Student: What is the starting design, and how does it sit on its target?

Tutor: It is a 67-residue minibinder against bacterial Immunity protein 26.

Target: MAIRKEGAFIEILLPNGMFSYGRILAKASFAFYNIYSENKILDLEFIKNAEIIFINSVYKYAISKNRWIIIGIIELEPNLRVLPMEFIQDTFNYNQIELYDPNTGEIKQSQKSECLGLERAAVWEPEHIEDRIIDYFEGRLNVWYESLKIKD

Starting binder: RFEFSPDEQNVVEQLEKKYGIPEDFFENMSPIEFRAFLVEALRRARANDDEELVELLEKQIEELREQ

Predicted starting complex, target first:
Amino acid sequence: MAIRKEGAFIEILLPNGMFSYGRILAKASFAFYNIYSENKILDLEFIKNAEIIFINSVYKYAISKNRWIIIGIIELEPNLRVLPMEFIQDTFNYNQIELYDPNTGEIKQSQKSECLGLERAAVWEPEHIEDRIIDYFEGRLNVWYESLKIKD
Amino acid sequence: RFEFSPDEQNVVEQLEKKYGIPEDFFENMSPIEFRAFLVEALRRARANDDEELVELLEKQIEELREQ
């Protein structure tokens, strides 16, 4: 059983046969890199220097059941040691907005203008993350991400 | 519609009971929407000083991460 370690790089074999890459962060969070390749990549520094397209919490079984494979580890750079805030929008009052801090578990009042660029506080299945990655690189809307967008 | 585990069903029953949520509210919810709703519910439980529900939700959210 694979053990989750902060700073580890993960290789994701997508359902369509392409490879993508991610990084293990604190808590249950992962960063996903702007990499979409027909061939495996072994150069961790190349992966590390790619842009991150999104960060989400994902079920631990992505690692523990060997769905995503650890290919090496580099000490996590400072800007990735602090997880970004996530938003909460009340299901019954769309103007009621809070920010969830995944680093501490704290919640504080906010407003829609502060949610730009943030993910909704949620835990993703790895299969849905894989679909989101494919949709991103293929230029399509992702049904799971769309369902989690802030509502007007 | 996805089916709730026994622990998830217990959380759903507490939320329906304590917040008067309609019976069919959870029937149309996708798995990812449900997990997002758990974090929203935690916010409500804390705002209402409902320590029992806070502990239940914190445990459930952590257990989901550990699966």

The binder's third helix lies across a surface made largely of target loops, including D90 to F92 and R120 to E125. Its fourth helix and tail reach the target's A28, Y59, Y61 and Y100. All structures and binding changes here are computed, not measured.

Student: The first trial is A36L. The binder's A36, in helix 3, rests against the target's R120 and A122. What does leucine do?

Tutor: It is predicted to be deleterious, and the variant cannot be placed reliably on the target. The helix probably sits too close to that loop to admit a larger side chain.

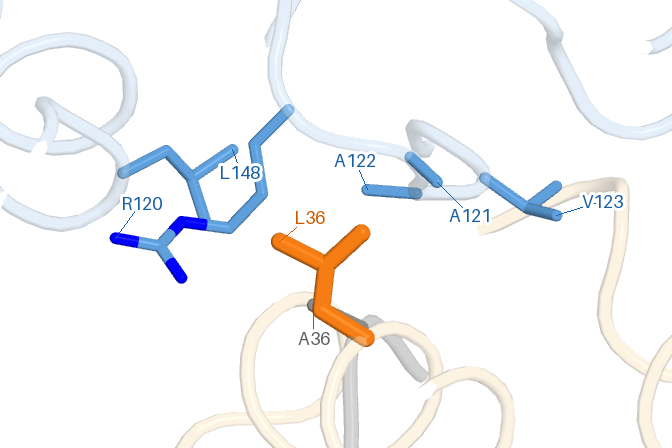
A36L laid onto the earlier pose near R120, A122 and L148, with the old side chain gray, the new one orange and target residues blue. These views use one predicted model apiece and draw its polar contacts as dashes; only those that persist from model to model count as bonds in the text.

Student: The binder's E40 lies against the target's I88, D90 and T91, hydrogen bonding to T91's side chain and backbone. How does E40D fare?

Tutor: Predicted binding is reduced, with no dependable pose. Aspartate keeps the charge but is one carbon shorter, so it may fall short of T91.

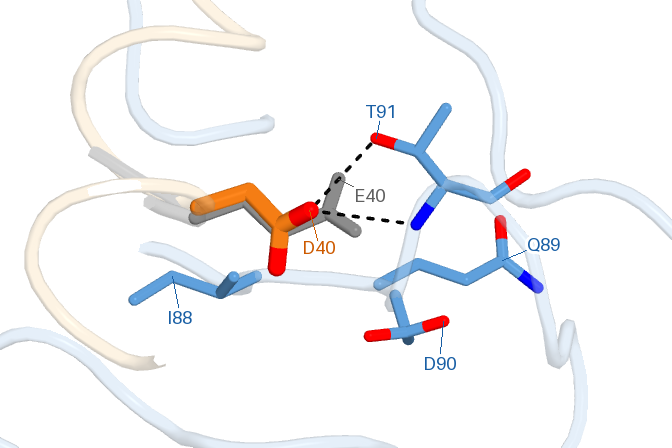
E40D beside the target's I88, D90 and T91.

Student: That glutamate also sits near the like charge of the target's D90. What about E40K?

Tutor: Predicted affinity decreases, and the binding mode is uncertain. Lysine could complement D90, but it cannot accept hydrogen bonds. Together with aspartate, this suggests that reaching T91 with an acceptor matters more than relieving the repulsion.

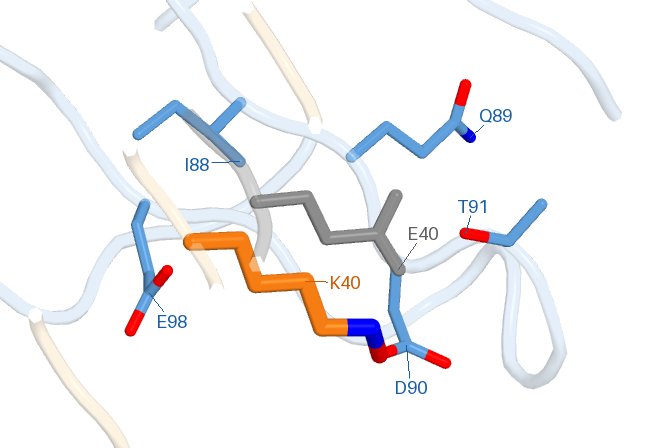
E40K with the target's D90, T91 and E98.

Student: One turn along, the binder's R43 forms salt bridges with the target's D90 and E98 and leans on E98 and I107. What happens with R43A?

Tutor: It is predicted to be neutral. Alanine touches only I107, and the binder's R44 loses contact with the target's F92. The salt bridges seem to add little overall, perhaps because exposed charges are already well served by water.

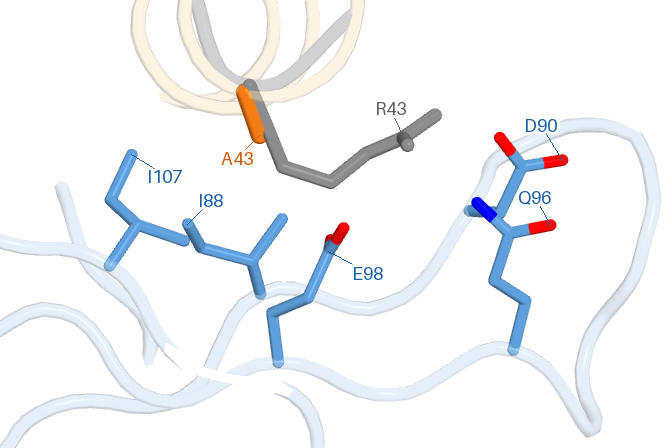
R43A near the target's D90, E98 and I107.

Student: The binder's I32, early in helix 3, nestles against the target's W124 and L148. And I32R?

Tutor: Predicted binding is reduced, and no trustworthy pose emerges. This patch is hydrophobic, so pressing a charged group into it is probably costly.

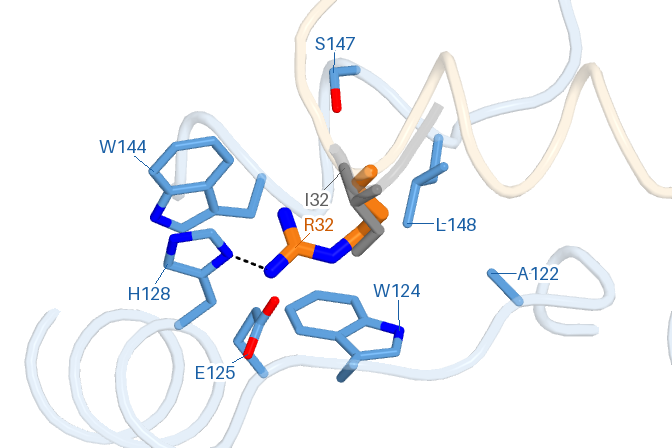
I32R among the target's W124, W144 and L148.

Student: R43K puts a different positive residue opposite the target's D90 and E98. What is the result?

Tutor: The mutation is predicted to be deleterious, and its placement is unresolved. Since alanine is tolerated, lost salt bridges alone cannot explain this. Keeping the charge is evidently no guarantee.

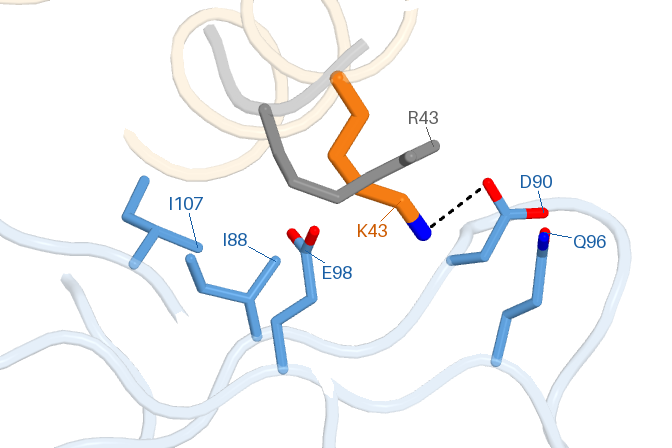
R43K facing the target's D90, E98 and I107.

Student: And R43Q, which offers those same target acids an uncharged polar group?

Tutor: Predicted affinity decreases, again without a reliable pose. The contacts do not reveal why glutamine should fare worse than alanine.

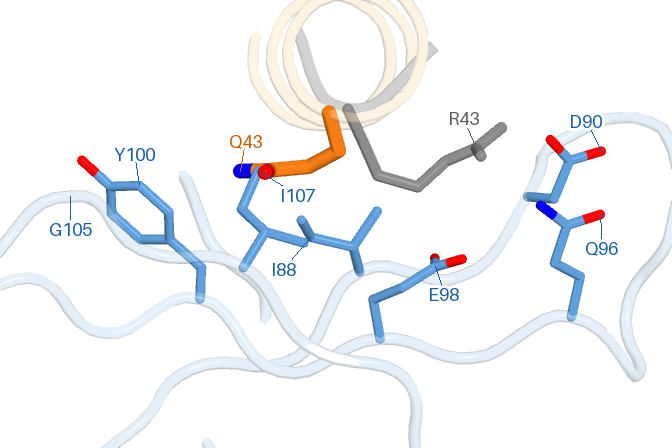
R43Q laid onto the earlier pose near the target's D90, E98 and I107.

Student: In the middle of helix 3, the binder's V39 meets the target's I88, Y100 and A121. What does V39S do?

Tutor: It is predicted to be deleterious, leaving the arrangement of the complex in doubt. Serine is smaller and polar, so it probably leaves this hydrophobic pocket underfilled.

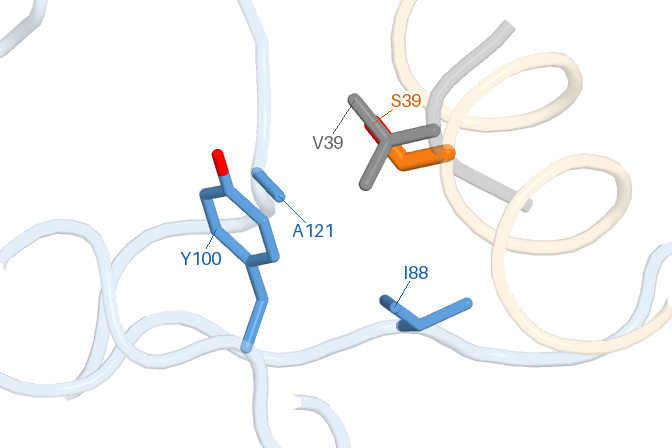
V39S laid onto the earlier pose beside the target's I88, Y100 and A121.

Student: Near the end of that helix, the binder's R46 hydrogen bonds to the backbone of the target's G105. How about R46K?

Tutor: Predicted binding is essentially unchanged, though the pose is too uncertain to say whether lysine keeps that bond. The baseline is still the starting design.

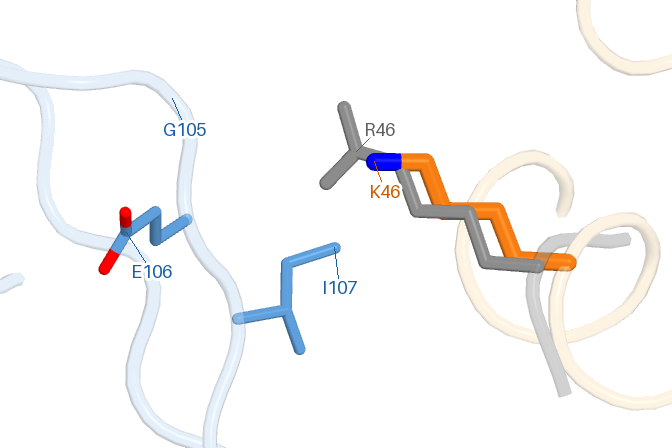
R46K near the target's G105, E106 and I107.

Student: V39F replaces the valine that touches the target's I88, Y100 and A121 with an aromatic ring. What follows?

Tutor: Predicted affinity increases greatly. Phenylalanine keeps those contacts and also reaches the target's A122 and V123. The pocket apparently has room that valine leaves empty, which fits the serine result too. V39F joins the baseline.

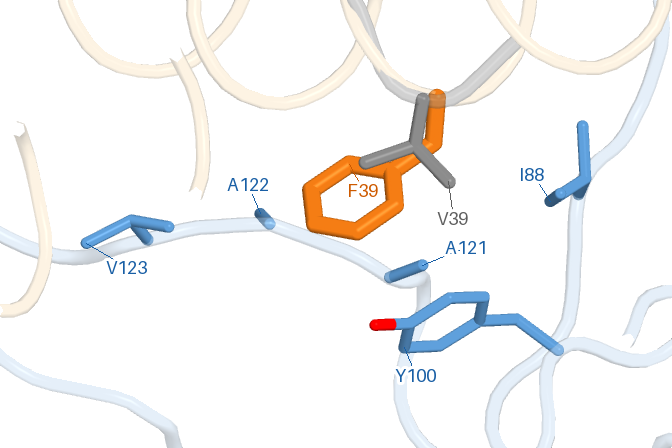
V39F among the target's I88, Y100, A121, A122 and V123.

Student: In helix 4, the binder's L64 lies against the target's Y59. What does L64F do on this baseline?

Tutor: It is predicted to be neutral. The ring touches the target's Y59 and V123, while the binder's R43 loses its salt bridge to D90. Either hydrophobic residue seems adequate here, and leucine stays.

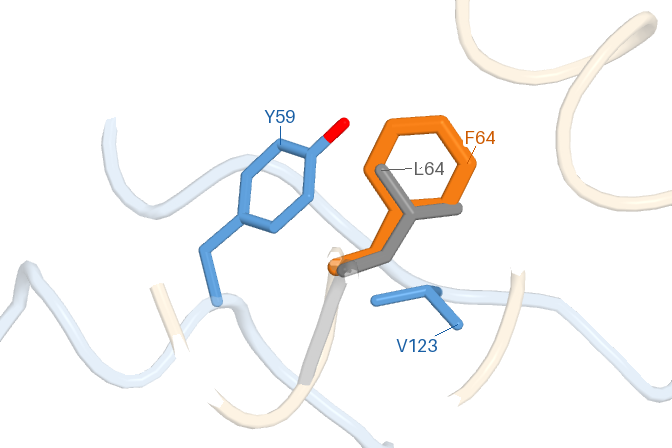
L64F beside the target's Y59 and V123.

Student: R43E reverses the charge of the arginine that pairs with the target's D90 and E98. How does it compare?

Tutor: Predicted binding is reduced. Glutamate still rests on the target's E98 and I107, but now brings a negative charge close to E98. Repulsion is a plausible cause, and one that alanine would escape.

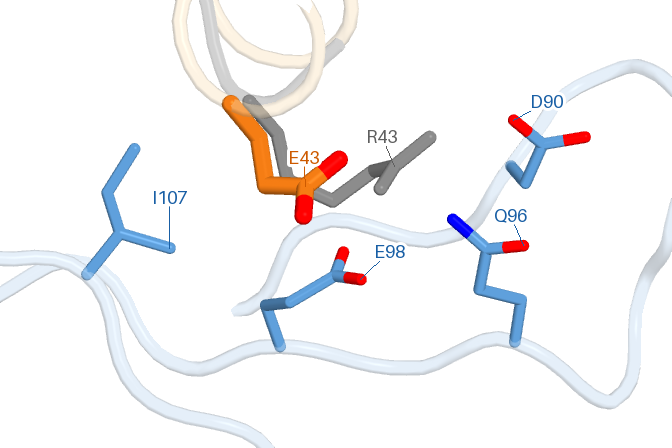
R43E facing the target's D90, E98 and I107.

Student: The binder's R35, in helix 3, hydrogen bonds to the target's Y59 and forms a salt bridge with E125. What about R35N?

Tutor: It is predicted to be strongly beneficial. Asparagine gives up the salt bridge, keeps a hydrogen bond to Y59 and adds one to the backbone of the target's V123. The binder's Q67 also regains contact with Y59. A short amide bonded to the backbone may fix the helix more precisely than a long, flexible arginine. The baseline now carries R35N/V39F.

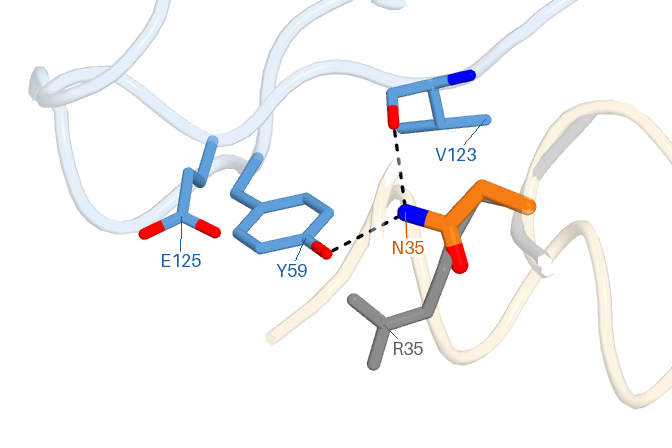
R35N with the target's Y59, V123 and E125.

Student: In this baseline, the binder's I32 contacts the target's W124, W144 and L148. What is the effect of I32L?

Tutor: Predicted binding is unchanged, and leucine meets the same residues. Set beside arginine, this suggests that the patch needs hydrophobic character more than a particular branching. Isoleucine is retained.

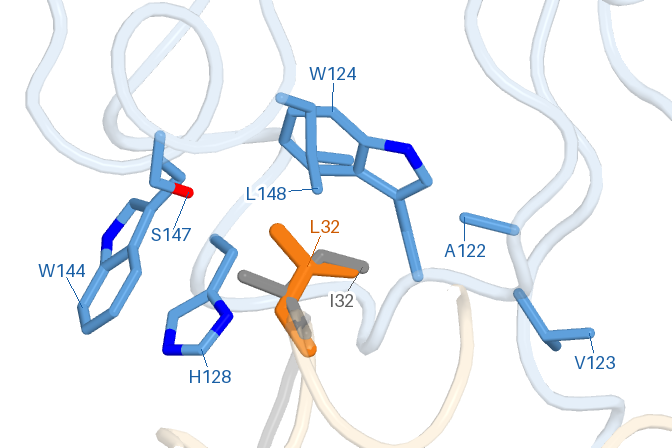
I32L against the target's W124, W144 and L148.

Student: The binder's A36 now only grazes the target's R120, A121, A122 and L148. How does A36Q turn out?

Tutor: Predicted affinity decreases sharply. Glutamine presses against R120, A122 and L148, and contacts shift elsewhere. The binder's I32 gains the target's A122 and N35 gains V123, while the binder's E33 loses S147 and L64 loses V123. As with leucine, added bulk probably disturbs how the helix sits, so light contact need not mean spare room.

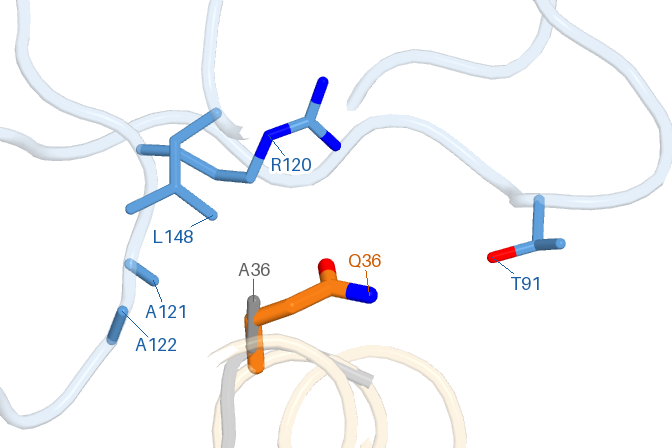
A36Q near the target's R120, A122 and L148.

Student: The binder's R44, in helix 3, forms a salt bridge with the target's D90 and lies against F92. And R44Y?

Tutor: The mutation is predicted to be neutral. Tyrosine hydrogen bonds to D90 and loses the F92 contact. An uncharged donor appears to serve about as well, and the baseline keeps arginine.

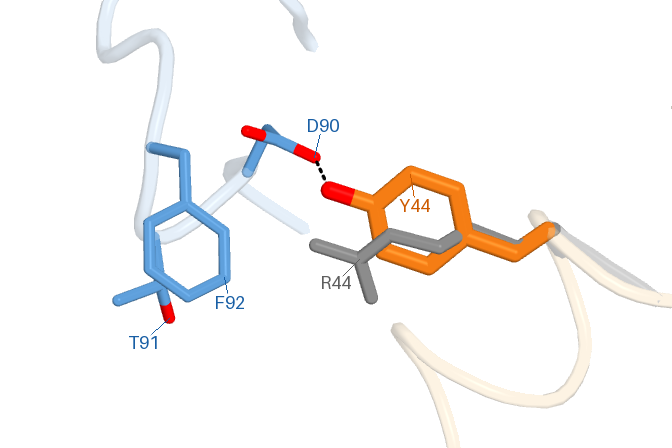
R44Y beside the target's D90, T91 and F92.

Student: At the start of helix 3, the binder's P31 just brushes the target's E125. What does P31I do?

Tutor: Predicted binding is unchanged. Isoleucine only skims the target's Y59, E125 and H128, probably too lightly to matter. Proline remains.

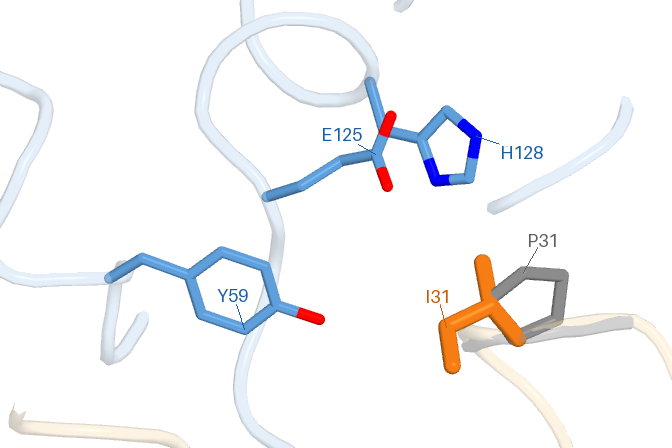
P31I near the target's Y59, E125 and H128.

Student: In helix 4, the binder's R65 touches the target's A28 and V123 and hydrogen bonds to Y100, while its backbone pairs with that of K60. What about R65K?

Tutor: It is predicted to be neutral. Lysine preserves the packing and the backbone bond but drops the bond to Y100, which therefore seems dispensable. The mutation is not carried forward.

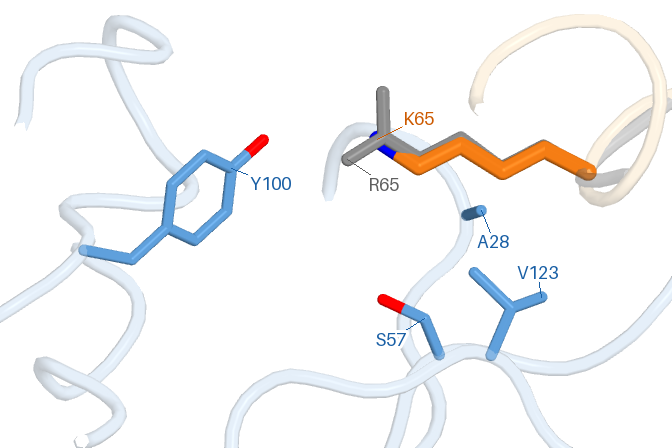
R65K with the target's A28, Y100 and V123.

Student: Which design comes out best overall?

Tutor: The one carrying R35N/V39F. Its predicted binding is greatly improved over the start, and its interface is modelled with confidence.

Final binder: RFEFSPDEQNVVEQLEKKYGIPEDFFENMSPIEFNAFLFEALRRARANDDEELVELLEKQIEELREQ

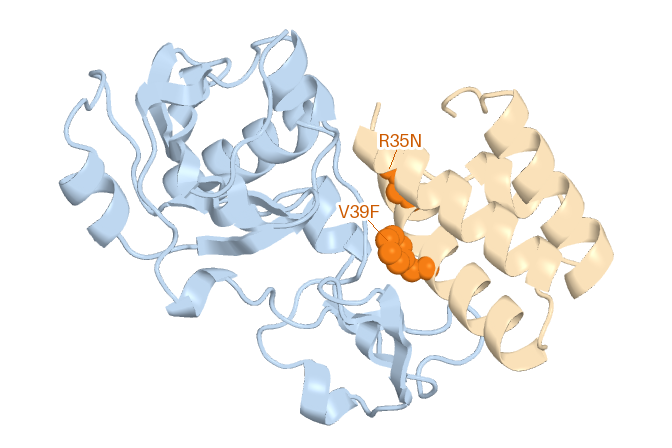
The final complex, with the target pale blue, the binder pale orange and the changed side chains, N35 and F39, as orange spheres.

Student: So what does this target want from a binder?

Tutor: The predictions favor an interface centered on helix 3. Binder position 39 wants a large hydrophobic group, here phenylalanine, filling the pocket formed by the target's I88, Y100 and A121 to V123. Position 35 does best with asparagine, bonding to Y59 and the V123 backbone. Position 40 favors glutamate that can reach T91, position 32 an aliphatic residue against W124, W144 and L148, and position 36 a small one such as alanine.

Binder positions 31, 44, 64 and 65 tolerate the substitutions tried, as does 46 with less certainty, and position 43 accepts arginine or alanine. The predictions argue against bulk at 36, arginine at 32, a small polar residue at 39, shortening or charge reversal at 40, and lysine, glutamine or glutamate at 43. Overall, they favor a filled pocket and well-placed hydrogen bonds over salt bridges.